# Fitting a nanobody to a Corynebacterium metallo-endopeptidase

How can a binder cover aromatic and aliphatic side chains while also satisfying the acidic groups and exposed backbone beside them? That is the problem posed by this site on an ImmA/IrrE family metallo-endopeptidase from Corynebacterium. Every structure and binding outcome described here is computed rather than measured.

Target sequence: MIELEQLAASWGISIIHHTGGAKGYSWVDERIISLRHGLGEVQARCTLAHELAHHYYGDMPGVNGKRAAFQERRADRWAADRLISTSDYALAERLHGPHLGAIAAELGVTRALAEVWASQQSMRLAAG

Starting nanobody: EVQLVESGGGLVQTGGSLRLSCTASGSISVLNLMGWYRQVPGTQYELVAGISRSGSTAYEDSVKGRFTISRDNAKNTLYLQMNSLKPEDTGMYYCAGFNKRTNIFSWGQGTQVTVSS

Residues are numbered sequentially along each chain, without an antibody numbering scheme. At the start, the nanobody's CDR1 meets target W27, E30 and I32, its CDR2 lies along target Y25, W27, D29 and E30, and its CDR3 reaches the patch around target S14, I16 and I32. Framework residues Y45 and L47 hydrogen-bond to target T19. Each step makes one edit to the template, meaning the best design so far, and is judged against it.

## CDR2 and CDR3 along the target's strands

The first step, S56→R in CDR2, leaves predicted binding about the same, so the template stays as it is. Serine's backbone hydrogen bond to target W27 gives way to arginine packing against target D29 and M60. Nearby, binder S52 gains contact with target W27, and binder R53 adds a backbone hydrogen bond to target E30. The gains and the loss appear to cancel.

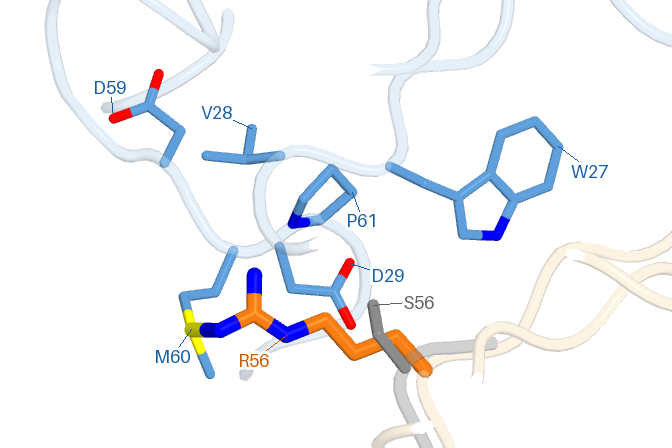
The S56→R edit near target W27, D29, M60 and P61, with the old side chain in gray, the new one in orange and target residues in blue. The close-ups each come from a single predicted structure, whose polar contacts are dashed; the text counts only contacts that most of the models share.

With F98→G in CDR3, predicted affinity falls sharply. The phenylalanine ring rests on target S14, I16 and I32, whereas the glycine variant cannot be placed reliably on the target. Removing the ring probably uncovers a hydrophobic patch, and glycine may also loosen the loop.

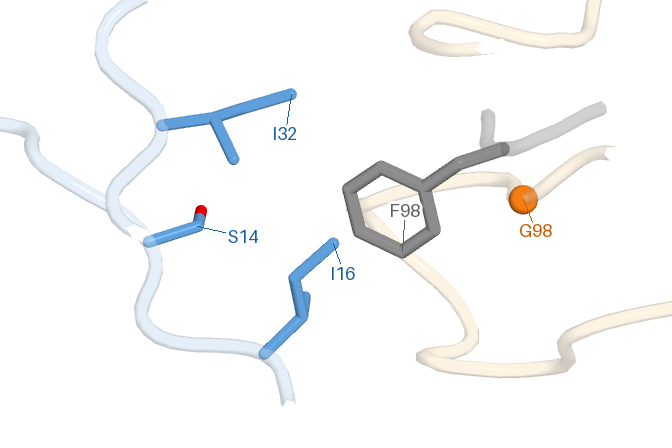
The F98→G edit beside target S14, I16 and I32.

A58→T, in CDR2, is expected to give a weaker binder. Threonine lies against target Y25 and W27 just as alanine does, but binder L47 loses its packing on target H18. A side chain that branches so close to the backbone may fit awkwardly against these rings and shift the neighbouring framework.

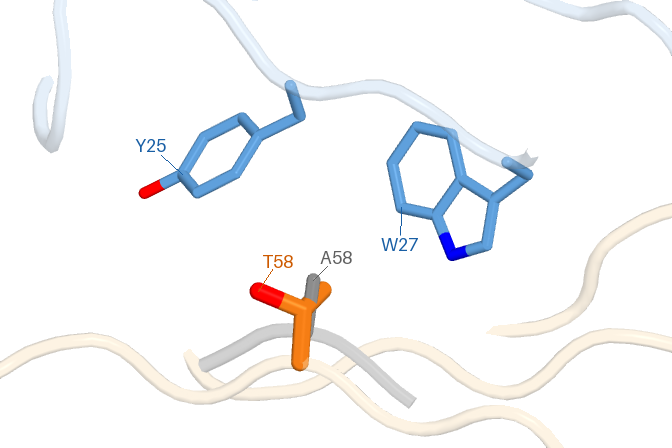
The A58→T edit with target Y25 and W27.

After K100→I in CDR3, the nanobody is predicted to bind more weakly. Lysine touches target S14 and hydrogen-bonds to the backbone of target G12, E30 and R31. Isoleucine packs against target S14 and I32 but cannot make those bonds, and binder F105 slips off target I16. The new nonpolar contact seems a poor exchange for an amino group among backbone carbonyls.

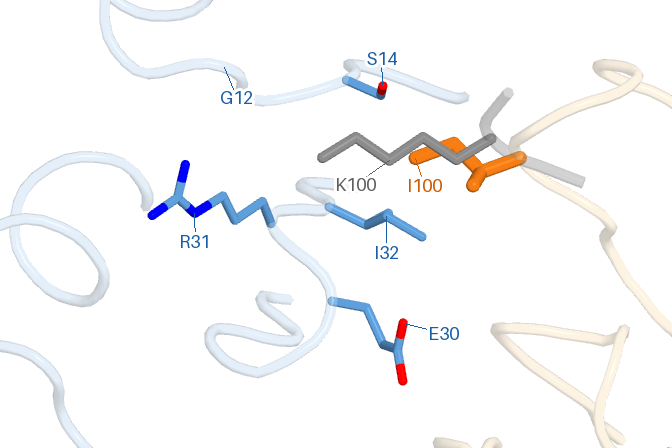
The K100→I edit among target G12, S14, E30, R31 and I32.

S56→G makes little difference to predicted affinity, and serine stays. Glycine only grazes target W27 and P61, and the backbone hydrogen bond to W27 disappears, while binder R53 gains one to target E30. Since both arginine and glycine are tolerated, side-chain size seems to matter little here.

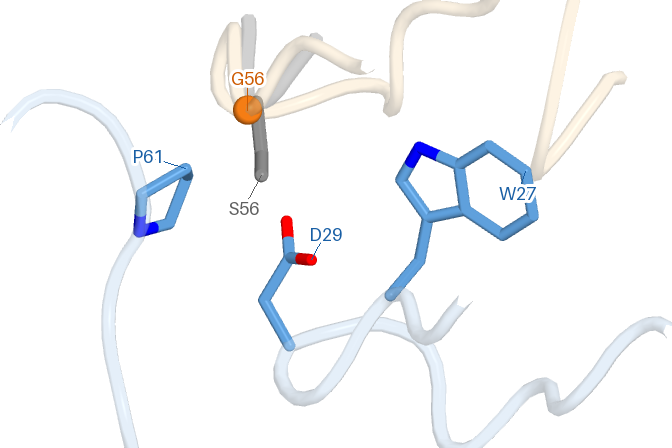
The S56→G edit near target W27, D29 and P61.

## Around target W27 and the neighbouring backbone

When CDR1 receives L33→D, predicted binding is far weaker. Leucine sits against target W27 and I32, and with aspartate no dependable binding pose emerges. Burying a carboxylate between these side chains would cost it its water without supplying a charged partner, which could explain the result.

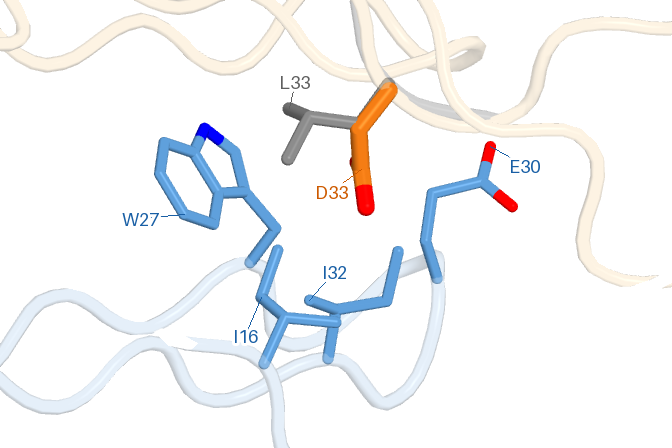
The L33→D variant laid onto the earlier design's pose, with target I16, W27, E30 and I32.

With A58→Q, predicted affinity rises, and this variant becomes the template. Glutamine preserves the packing on target Y25 and W27 and adds a hydrogen bond to the backbone of target S26, the strand residue between them. Unlike threonine, it has an unbranched stem, which plausibly lies along the rings and carries the amide within reach of that backbone.

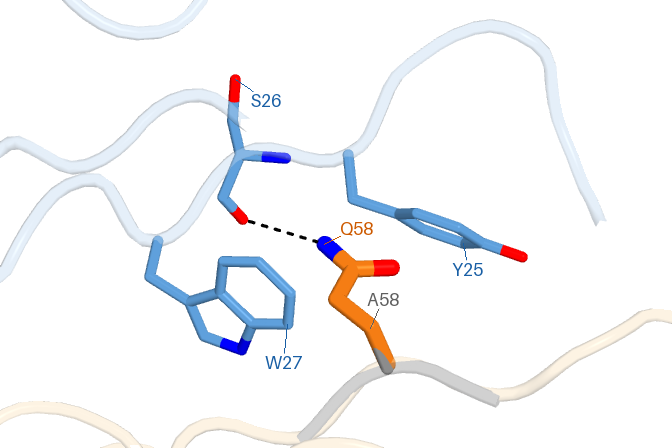
The A58→Q edit beside target Y25, S26 and W27.

K100→F is expected to make a much weaker binder. Phenylalanine cannot reproduce lysine's hydrogen bonds to the backbone of target G12, E30 and R31, and the variant's position on the target becomes uncertain. Together with the isoleucine result, this suggests that the spot needs a polar tip, and that a rigid ring may also crowd it.

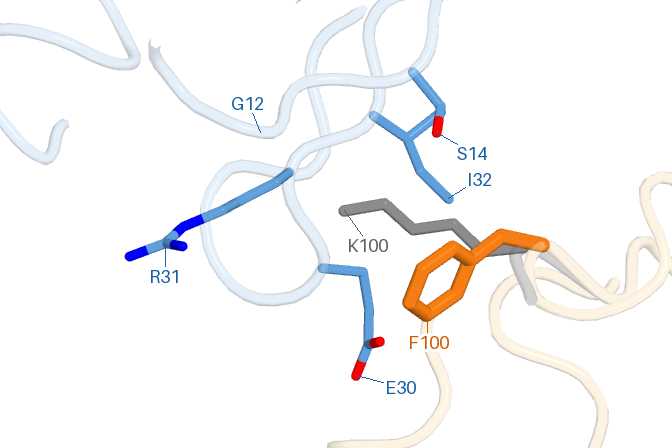
The K100→F edit with target G12, S14, E30, R31 and I32.

## CDR1 and CDR2 from target Y25 to I32

R53→N in CDR2 leaves predicted binding essentially unchanged and is not carried forward. Arginine packs against target E30 and forms a salt bridge with it, while the shorter asparagine hardly reaches it. Salt bridges open to water often contribute little net stability, which may be the case here.

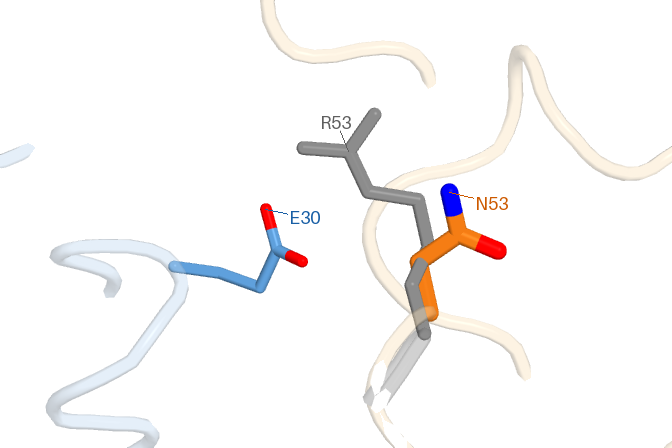
The R53→N edit next to target E30.

Predicted affinity holds roughly steady with N32→Y in CDR1, so the template keeps asparagine. Its hydrogen bond and packing with target E30 are replaced by tyrosine's glancing contact with target E30 and I32, and binder S52 picks up packing on target W27. The large ring apparently finds little useful surface to cover.

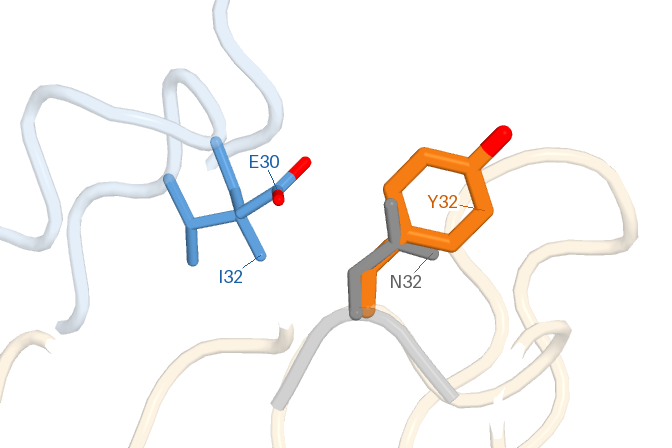
The N32→Y edit near target E30 and I32.

The L33→S variant is predicted to bind far more weakly. Without leucine against target W27 and I32, the complex again has no trustworthy arrangement. Serine is uncharged, so charge alone cannot account for both results at this position. The likelier common cause is the loss of hydrophobic bulk.

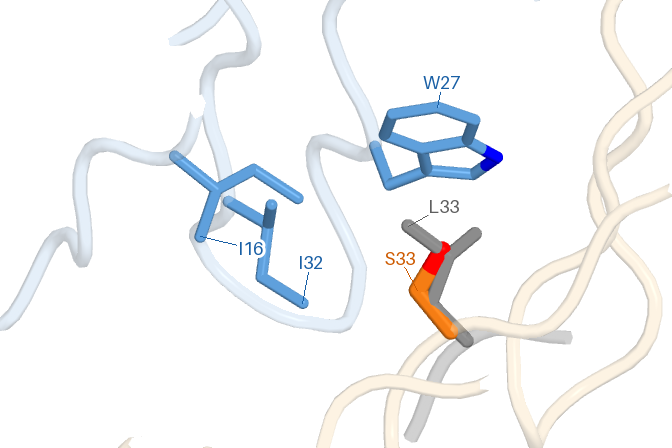
The L33→S edit with target I16, W27 and I32.

R53→K is expected to bind about as tightly as the template, which retains arginine. Lysine keeps the positive charge but only brushes target E30, giving up the salt bridge and the packing. As with asparagine, a prominent-looking interaction appears dispensable.

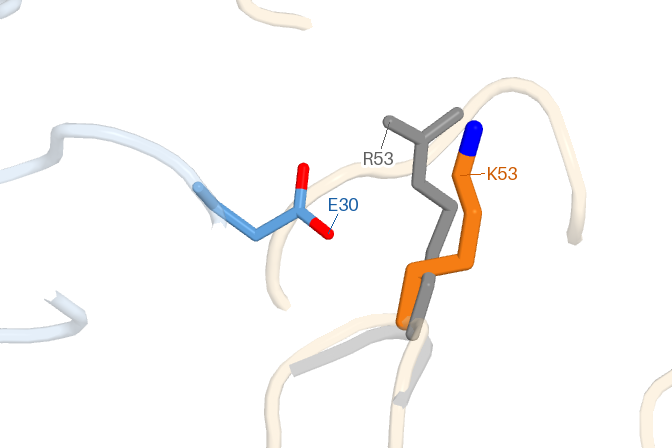
The R53→K edit beside target E30.

Following Q58→F, predicted affinity falls steeply. Phenylalanine still contacts target Y25 and W27, but the hydrogen bond to the backbone of target S26 is gone. Further away, binder R53 stops packing on target E30, and binder K100 trades its bonds to the backbone of target E30 and R31 for packing on target R31 and I32. Alanine also lacks the S26 bond, so the ring's bulk may add to the damage by shifting how the nanobody sits.

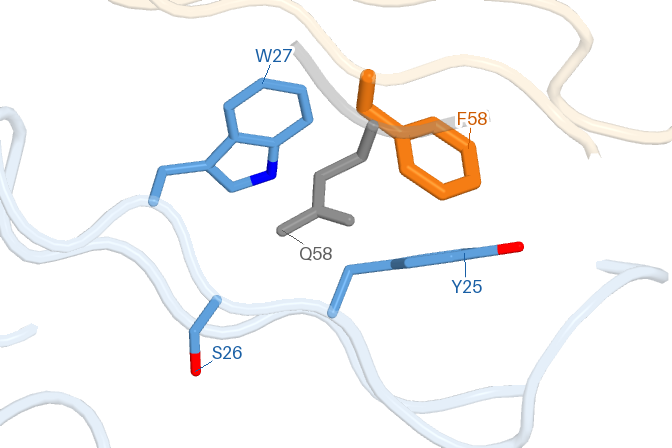
The Q58→F edit with target Y25, S26 and W27.

## The acidic pair, target D29 and E30

Predicted binding is weaker with N32→D. Aspartate loses asparagine's hydrogen bond and packing with target E30, making only faint contact with it and with target I32. Binder S52 switches its hydrogen bond from target D29 to E30 and packs on target W27 and E30, while binder L47 and R53 lose their packing on target H18 and E30, respectively. Tyrosine gives up the same asparagine contacts without penalty, so repulsion between carboxylates is the more plausible cause.

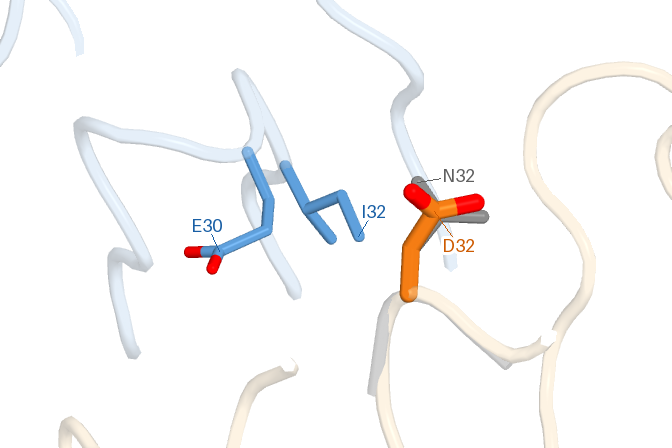
The N32→D edit beside target E30 and I32.

S52→R, in CDR2, yields a nanobody predicted to bind much more weakly. Serine hydrogen-bonds to target D29, whereas the arginine variant has no reliably modelled pose. A positive charge might seem suited to this acidic patch, but there is probably too little room for so long a side chain.

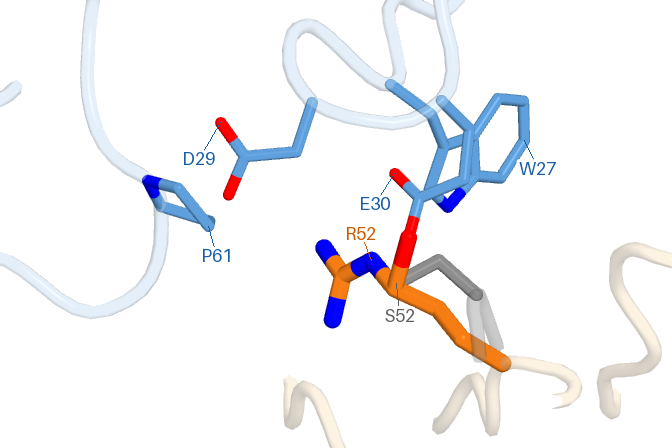
The S52→R edit among target W27, D29, E30 and P61.

With N32→H, predicted affinity stays level and the template is unchanged. Histidine keeps the packing on target E30 but not the hydrogen bond. Meanwhile, target W27 gains packing from binder S52 and a backbone hydrogen bond from binder S56. Of the replacements tried at binder position 32, only the acidic one carries a predicted cost.

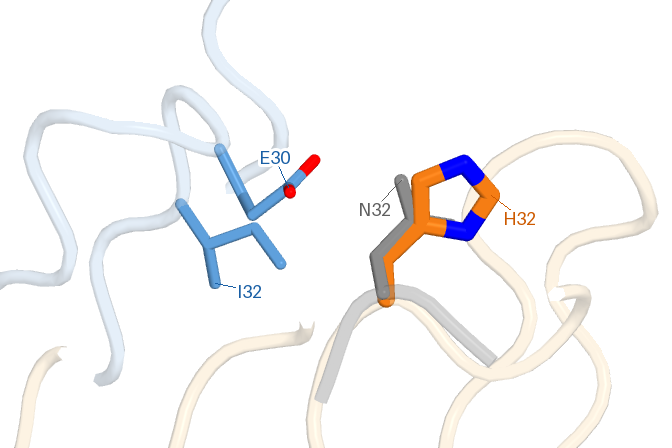
The N32→H edit near target E30 and I32.

## CDR2 near target W27, CDR3 near target I16

T57→A in CDR2 is predicted to bind more tightly, and it joins Q58 in the template. Threonine and alanine alike scarcely touch target W27 and P61, so direct contacts do not explain the gain. The changes lie nearby: binder G50 and R53 gain backbone hydrogen bonds to target W27 and E30, respectively, and binder S52 packs on target E30. Removing a branched side chain may let CDR2 settle more closely onto the target.

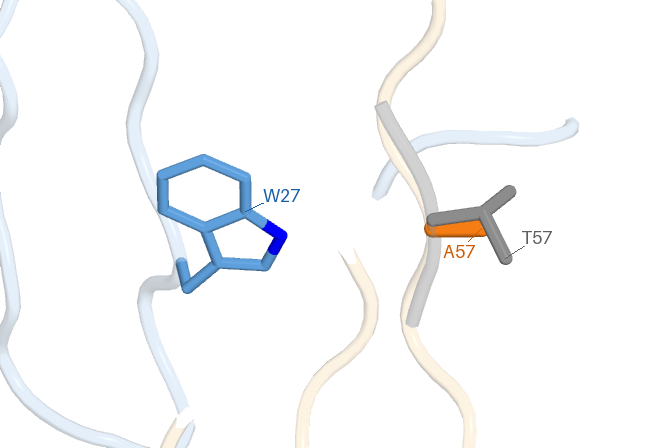
The T57→A edit next to target W27.

F105→L in CDR3 produces no clear change in predicted binding, and phenylalanine remains. Its ring lies against target I16, while leucine makes no consistent contact with the target. That packing seems to add little, perhaps because binder F98 also covers target I16.

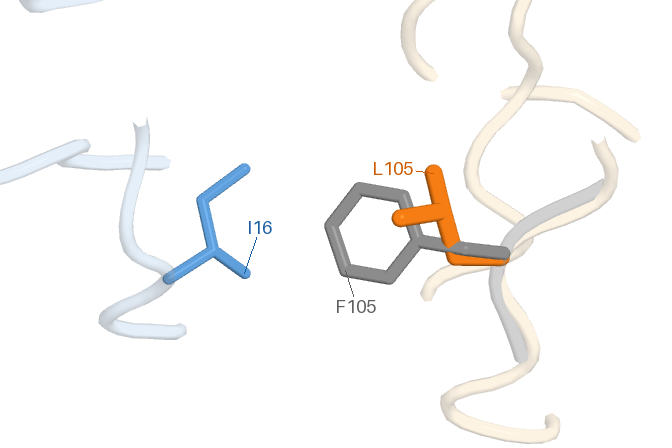
The F105→L edit beside target I16.

## The whole interface

The best design overall is T57→A/A58→Q, which is expected to be a far stronger binder than the starting nanobody.

Final sequence: EVQLVESGGGLVQTGGSLRLSCTASGSISVLNLMGWYRQVPGTQYELVAGISRSGSAQYEDSVKGRFTISRDNAKNTLYLQMNSLKPEDTGMYYCAGFNKRTNIFSWGQGTQVTVSS

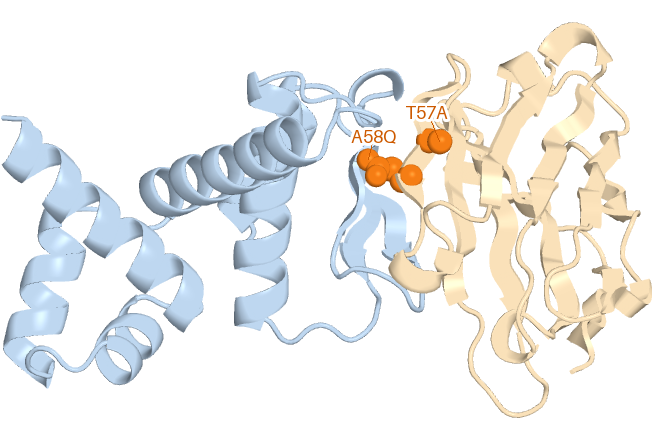
The final complex, with the target in pale blue, the binder in pale orange and the side chains changed by T57→A/A58→Q as orange spheres.

The predictions favor a hydrophobic centre flanked by hydrogen bonds to the target's backbone. Binder L33 and F98 supply the nonpolar bulk over target I16, W27 and I32. On one side, binder K100 offers a flexible, charged donor to the backbone of target G12, E30 and R31. On the other, binder Q58 combines packing on target Y25 and W27 with a bond to target S26. Within CDR2, a small polar serine is favored at position 52 and alanine over threonine at 57, while binder positions 32, 53, 56 and 105 allow some variation.

The same predictions argue against small polar residues at binder position 33, glycine at 98, hydrophobic replacements at 100, threonine or a bulky ring at 58, arginine at 52, and a negative charge at 32 beside target E30.